# A nanobody against an archaeal ChsH2 zinc ribbon protein

The surface this nanobody covers is mostly loop: a stretch with exposed phenylalanines, prolines and backbone groups, flanked by a strand bearing a tyrosine. It belongs to an archaeal ChsH2 rubredoxin-like zinc ribbon domain-containing protein. All structures and binding outcomes here are computed, and none has been tested experimentally.

Target: MNFDTELENGNFIVAECKHCQKIVWPPSDFCNKCFRDVSWRKGAHEGKIIEFSRKNDSYFCLIEIEKSIRLIGKLSRGIPVEGQQVKIEKCGIENKNYNFEISLL

Starting nanobody: QVQLQESGGGLVQAGGSLRLSCAASGRTFGLVNMGWFRKAPGKEREFVAAINSDDGGIYYADSVKGRFAFSRDNAKNTVYLQMNSLKPEDTAVYYCVAKVIVLTSGGTPIAYVYWGQGTQVTVSS

Predicted complex (target, then binder):
Amino acid sequence: MNFDTELENGNFIVAECKHCQKIVWPPSDFCNKCFRDVSWRKGAHEGKIIEFSRKNDSYFCLIEIEKSIRLIGKLSRGIPVEGQQVKIEKCGIENKNYNFEISLL
Amino acid sequence: QVQLQESGGGLVQAGGSLRLSCAASGRTFGLVNMGWFRKAPGKEREFVAAINSDDGGIYYADSVKGRFAFSRDNAKNTVYLQMNSLKPEDTAVYYCVAKVIVLTSGGTPIAYVYWGQGTQVTVSS
């Protein structure tokens, strides 16, 4: 399973260590702790806002998913509040960076 | 980019010893793991030993525990694998592997894994 390929196809997947049973973030074929193999599964799409900043007419939010994944999502509609629940609507790769679009729940 | 250079492989009789070395160079900021994997003909690549840079923990495959000793010098960009009590089953190409995590300009971290060219270890009966 290749994270970049799946993300380009709009699929958010998550690595778990086969030995430690913990989520591996950032995603990789090897665990951050013990360097052992991982298994891949569909990642949760719901998370919460940790912090945010405004750029032009959009907000960029640091969100937490599954308590151990942190990523930046673009919010095009609404005004974010810290702690607010969000959902990943789209994901992909743009200009060699991971790209996530989110909506408020 | 990280470059990994292995050395120390060779031919040895069963029961003997070898010491593998791996030097990492290039952009080593964010290095989180260094370790050894091996590939024998007809088998899948398998984990041998690794160190976690954060807590210094060293991990071994069950098949090598008590026989192999992993170490790192003070520079922390060079690791060693002391292989004792070698068995014919240890015959393989041994690869040094390094994992680096970097924070992108977009704030999302990315993991990179680098592999050395490998060094042959052959254990004769």

Numbering runs sequentially along each chain and follows no antibody scheme. At the start, binder Asn33, Phe37, Ala50, Val97 and Lys99 surround target Phe35, while CDR3 reaches across to target Pro26 and Tyr98.

## CDR3 and the target's loop

For the K99M mutant, the predicted strength of binding grows. Binder Lys99 hydrogen-bonds to target Asn32 and the Phe30 backbone and rests on Phe35; methionine packs against all of these. Binder Asn33 also gains a hydrogen bond to the target's Lys33 backbone, and binder Ile101 meets target Asn32. An uncharged chain probably suits these aromatic surroundings, and this becomes the running best.

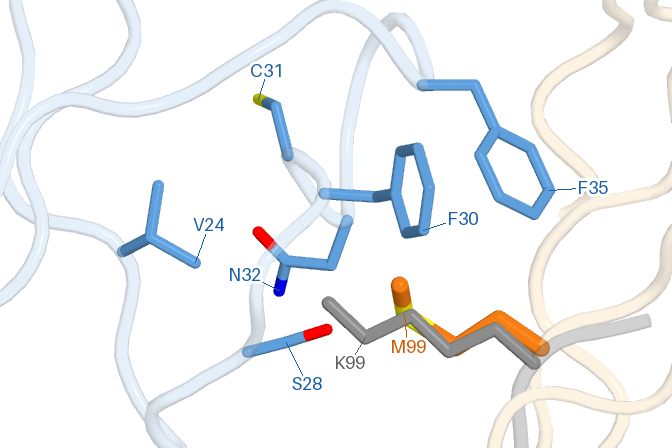
K99M, with the old side chain gray, the new one orange and target residues, including Phe30, Asn32 and Phe35, blue. Dashes in these pictures mark polar contacts in a single prediction; the text goes by what most predictions agree on, which may be fewer bonds.

As far as predicted binding goes, I101L with T108G is severely detrimental. Beforehand, binder Ile101 lies against target Pro26 and Asn32, and binder Thr108 against target Tyr98. The mutant cannot be placed reliably on the target, and neither swap can be blamed alone.

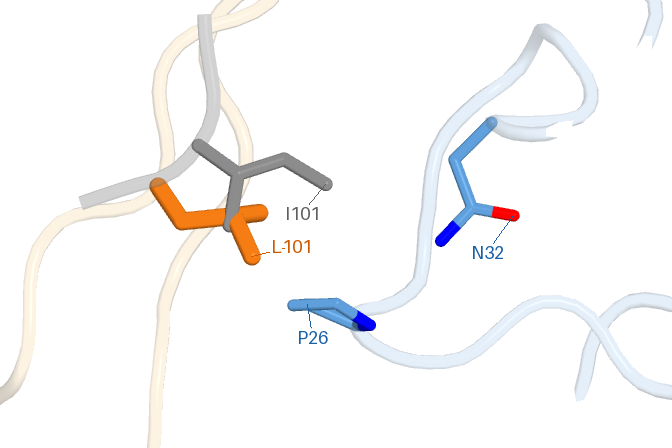
I101L beside target Pro26 and Asn32.

With V97R, the binder's modelled hold on the target loosens greatly. Binder Val97 touches target Phe35, whereas arginine lies against Phe30 and hydrogen-bonds to Ser28. Binder Met99 loses both phenylalanines, which suggests that the long, charged chain disrupts the packing around it.

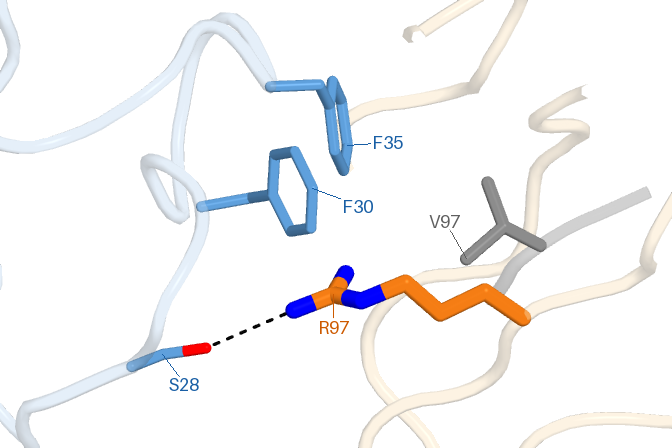
V97R with target Ser28, Phe30 and Phe35.

## CDR2 and the outer reach of CDR3

As for A50S, the binder ends up binding better in the prediction. This CDR2 position trades packing against target Phe35 for a hydrogen bond to the Cys34 backbone, which a small hydroxyl seems able to reach without crowding. Ser50 joins Met99 in the running best.

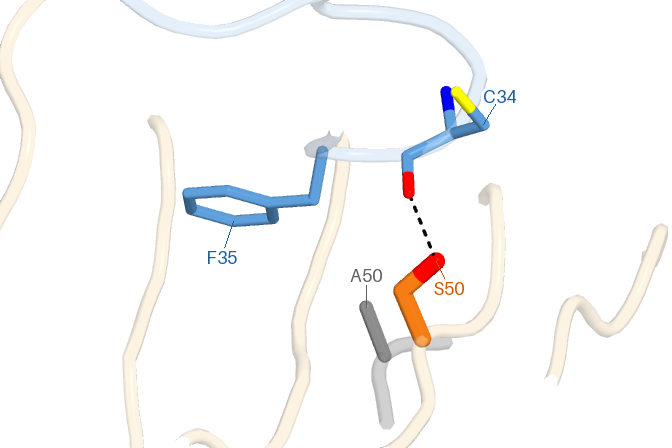
A50S beside target Cys34 and Phe35.

The binder with I110R is a predicted hit comparable to the running best. Ile110 only grazes target Pro26 and Tyr98; arginine forms a salt bridge with target Asp4 and both packs against and hydrogen-bonds to Tyr98. The added contacts bring no clear benefit, so isoleucine stays.

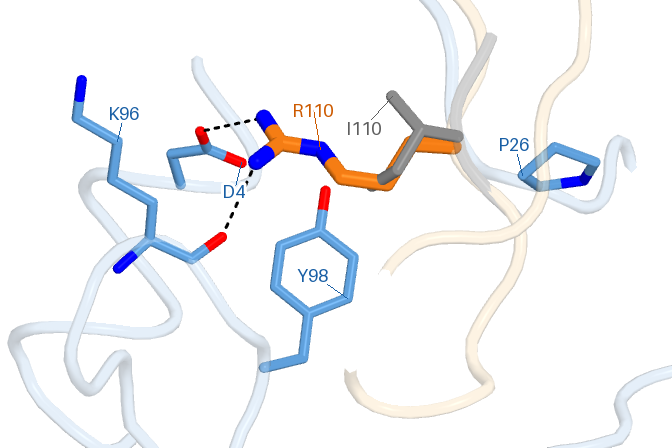
I110R among target Asp4, Pro26, Lys96 and Tyr98.

T104I is expected to leave the binder holding the target just as tightly. Binder Thr104 skims target Asn97, and isoleucine finds no lasting partner, although binder Thr108 picks up target Trp25. Little seems to depend on this side chain here, and the swap is dropped.

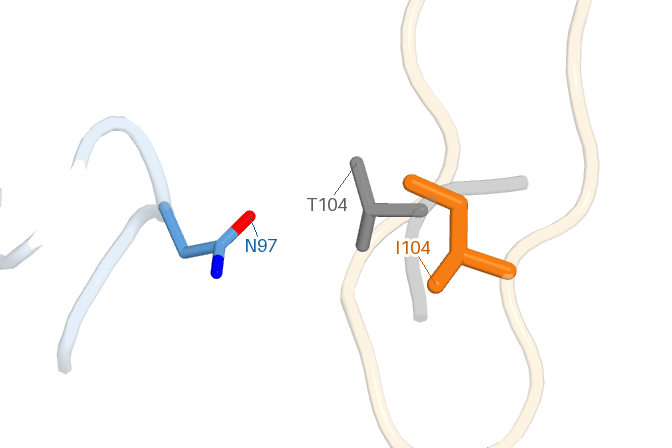
T104I near target Asn97.

For the mutant combining S50A and A111S, computed binding strength shrinks. Binder position 50 gives up its hydrogen bond to target Cys34 and returns to Phe35. Position 111 exchanges packing against target Pro26 for a hydrogen bond to the Pro27 backbone, and binder Val113 loses target Phe35. Undoing the earlier gain at position 50 may be the cost, but the swaps are not separated here.

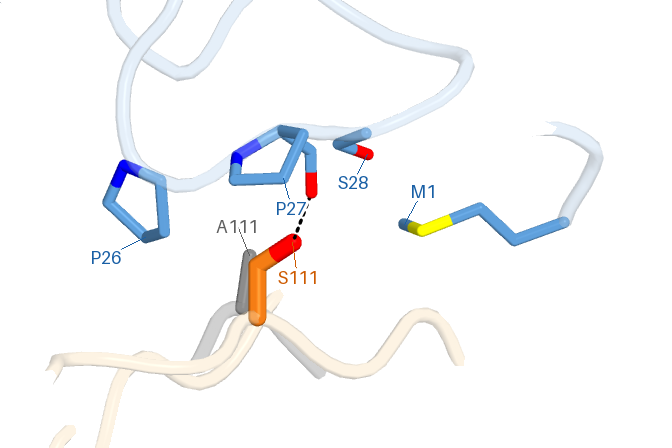
A111S with target Pro26, Pro27 and Ser28.

## CDR1 and the rim of the interface

For predicted binding, N33I is beneficial. In CDR1, Asn33 hydrogen-bonds to the backbone of target Asn32 and Lys33 and touches Phe35; isoleucine instead packs along Lys33, Cys34 and Phe35. Binder Asp55 gains a salt bridge to target Lys33, while binder Asn52 and Ala111 lose some packing. A nonpolar fit apparently outweighs the lost hydrogen bonds, and Ile33 is carried forward.

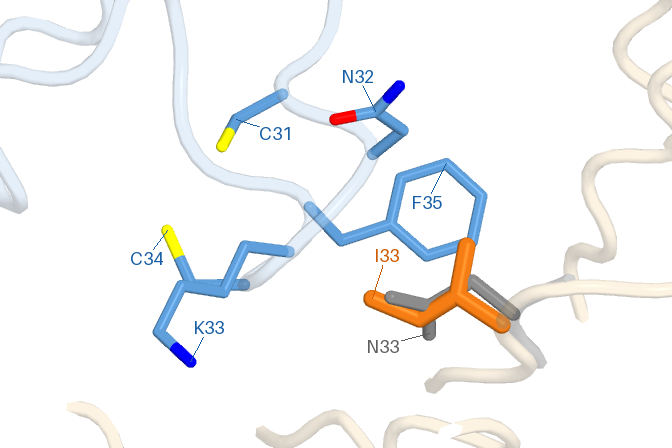
N33I against target Asn32, Lys33, Cys34 and Phe35.

With I110R on this new background, the predicted hold is essentially unchanged. Arginine keeps isoleucine's packing against target Tyr98, adding a hydrogen bond to it and the salt bridge to Asp4. The cost of taking charged groups out of water may offset those gains, and the swap is not kept.

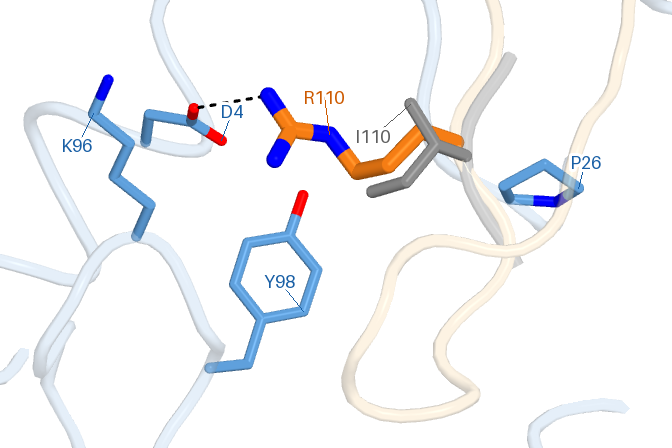
I110R with target Asp4, Pro26, Lys96 and Tyr98.

As for I33D, the binder is predicted to end up binding far worse. Isoleucine covers target Lys33, Cys34 and Phe35, but aspartate yields no trustworthy model of the complex. A carboxylate is probably costly to bury beside the phenyl ring, even with a lysine nearby.

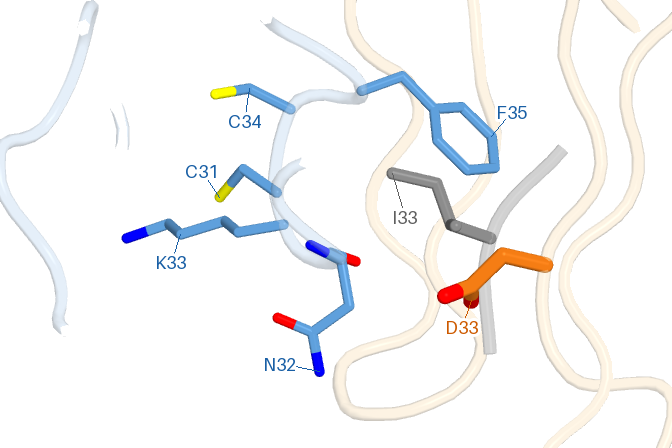
I33D beside target Lys33, Cys34 and Phe35.

The G106R mutant is computed to be about as good a hit as the running best. In CDR3, Gly106 brushes target Ile72, whereas arginine leans on target Asn97. There seems to be room for a large side chain but no reward, so glycine remains.

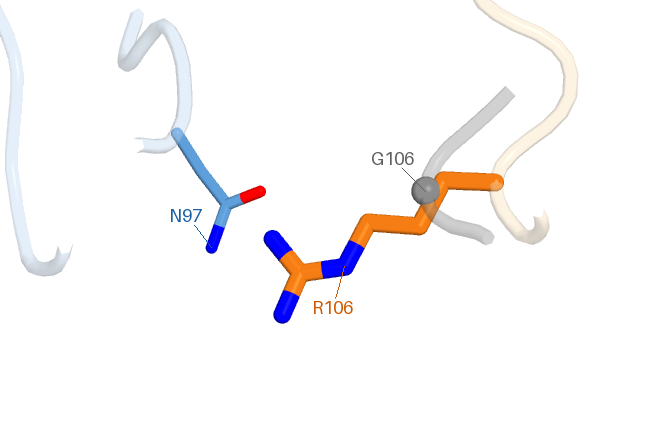
G106R next to target Asn97.

Together, S50A and I110R are expected to leave the binder gripping the target more tightly. Binder Ala50 keeps target Phe35 but loses serine's hydrogen bond to Cys34. Binder Arg110 again pairs with target Asp4, but now packs against Lys96 and hydrogen-bonds to its backbone, leaving isoleucine's partner Tyr98. Binder Thr108 gains a hydrogen bond to that tyrosine's backbone, while binder Ile33 and Val113 shed some packing.

Since I110R alone is neutral on the same background, Ala50 matters in this context, perhaps by letting CDR3 settle differently. Both swaps enter the running best.

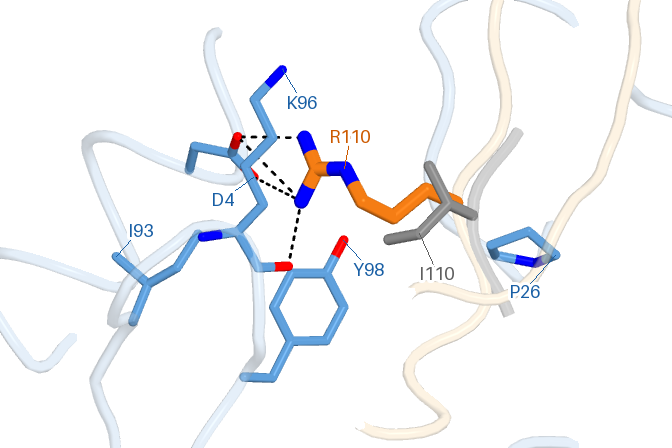
I110R among target Asp4, Ile93, Lys96 and Tyr98.

## Around the target's phenylalanines and prolines

For the mutant with A50D and A111E, predicted binding strength shrinks sharply. Binder Ala50 sits against target Phe35, and Ala111 lies just within reach of target Pro26, Pro27 and Ser28. With both acids present, no dependable binding mode emerges. Burying charge at either site could be responsible.

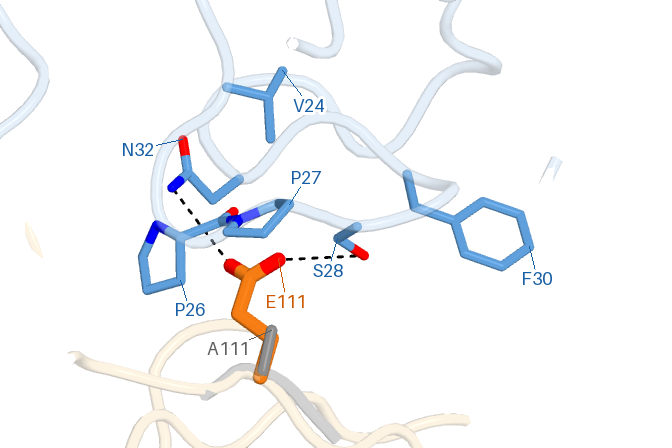
A111E near target Pro26, Pro27, Ser28 and Phe30.

As far as modelled binding goes, I33F is strongly detrimental. Binder Ile33 contacts target Cys34 and Phe35, whereas phenylalanine contacts Phe30 and Phe35. Despite new contacts elsewhere, binder Phe37 loses target Phe35, binder Phe47 loses target Arg36, and binder Asn52 loses its hydrogen bond to target Lys33. The ring is probably too bulky and shifts the interface.

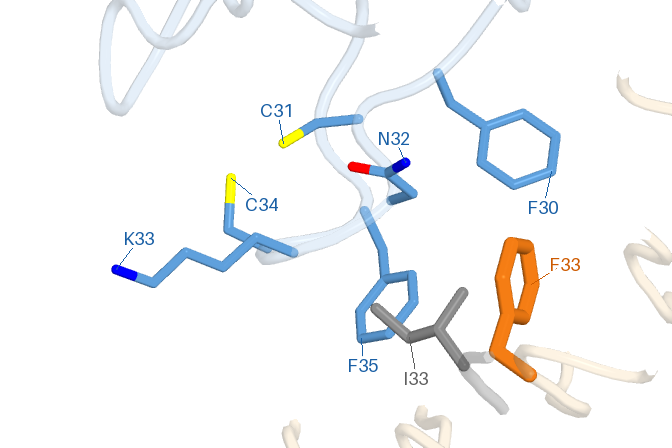
I33F with target Phe30, Cys34 and Phe35.

With Y59F, the computed hold stays about the same. Either ring at this CDR2 position lies against target Lys33 and Cys34, so the hydroxyl appears dispensable. The running best keeps tyrosine.

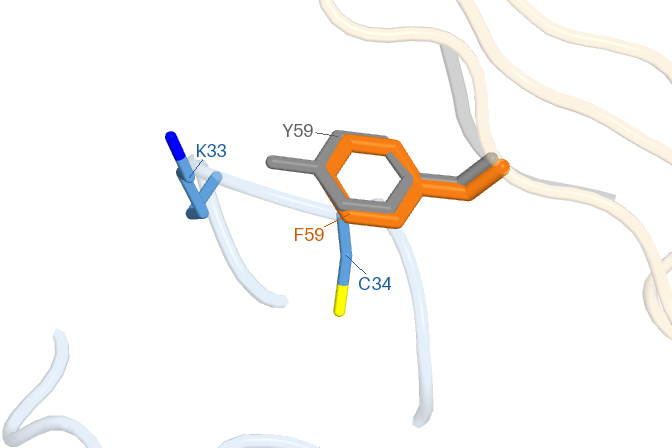
Y59F against target Lys33 and Cys34.

As for A111S, the binder is predicted to bind about as well as before. Serine turns alanine's glancing contact with target Pro26 into packing, and binder Thr108 meets target Asn97. The swap is not kept, but its neutrality hints that S50A caused the loss when the two were paired, albeit on a different background.

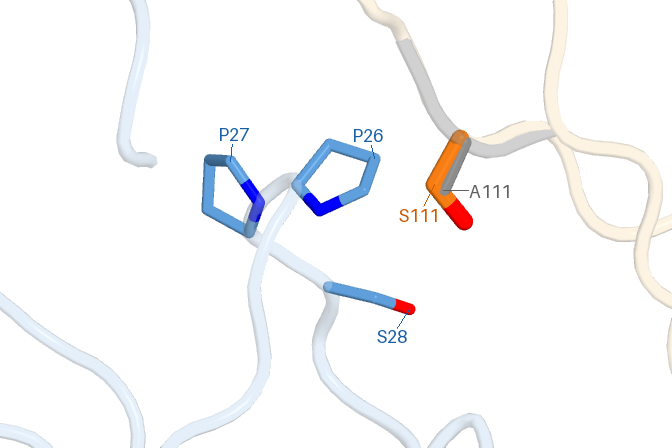
A111S beside target Pro26, Pro27 and Ser28.

The binder with M99R is a far weaker predicted hit than the running best. Arginine retains packing against target Asn32 and Phe35 and hydrogen-bonds to Ser28 and the Pro26 backbone, but loses methionine's contact with Phe30. As with the original lysine, polar bonds seem a poor return for placing charge between these rings.

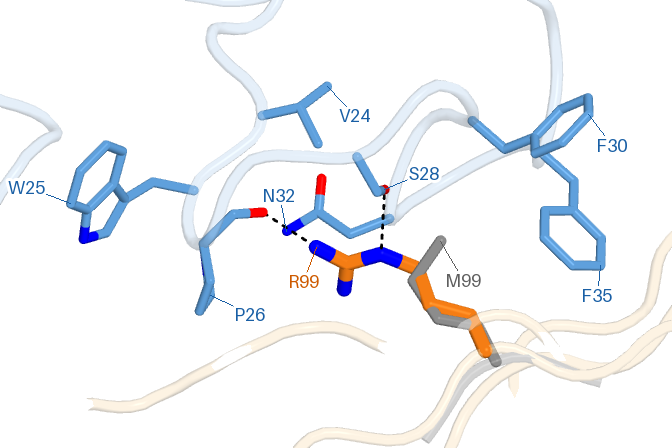
M99R among target Pro26, Ser28, Phe30, Asn32 and Phe35.

## The whole interface

The best design carries N33I, K99M and I110R, with position 50 back at alanine. It is predicted to bind far better than the start, and its interface is modelled with confidence.

Final nanobody: QVQLQESGGGLVQAGGSLRLSCAASGRTFGLVIMGWFRKAPGKEREFVAAINSDDGGIYYADSVKGRFAFSRDNAKNTVYLQMNSLKPEDTAVYYCVAMVIVLTSGGTPRAYVYWGQGTQVTVSS

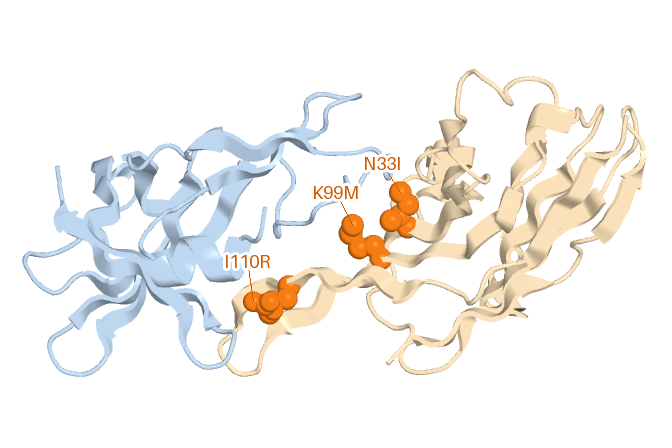
The final complex, with the target pale blue, the binder pale orange and side chains that differ from the start as orange spheres.

The predictions favor a snug, uncharged socket for target Phe30 and Phe35. On the binder, that means isoleucine at 33, methionine at 99, valine at 97 and a small residue at 50, alanine or serine depending on context. Binder Phe37, Phe47, Val113 and Trp115 complete the packing, and Asn52 and Tyr60 hydrogen-bond to the target's loop, though none of these is varied. Either tyrosine or phenylalanine serves at 59.

At the rim, the predictions favor binder Arg110 reaching target Asp4 and Lys96, a benefit seen only alongside Ala50. Binder Ile101 and Thr108 are best retained, since changing them together is very costly, while positions 104, 106 and 111 each tolerate the single swap tried. What to avoid is charge in the socket and an aromatic ring at binder position 33, even where new hydrogen bonds come with them.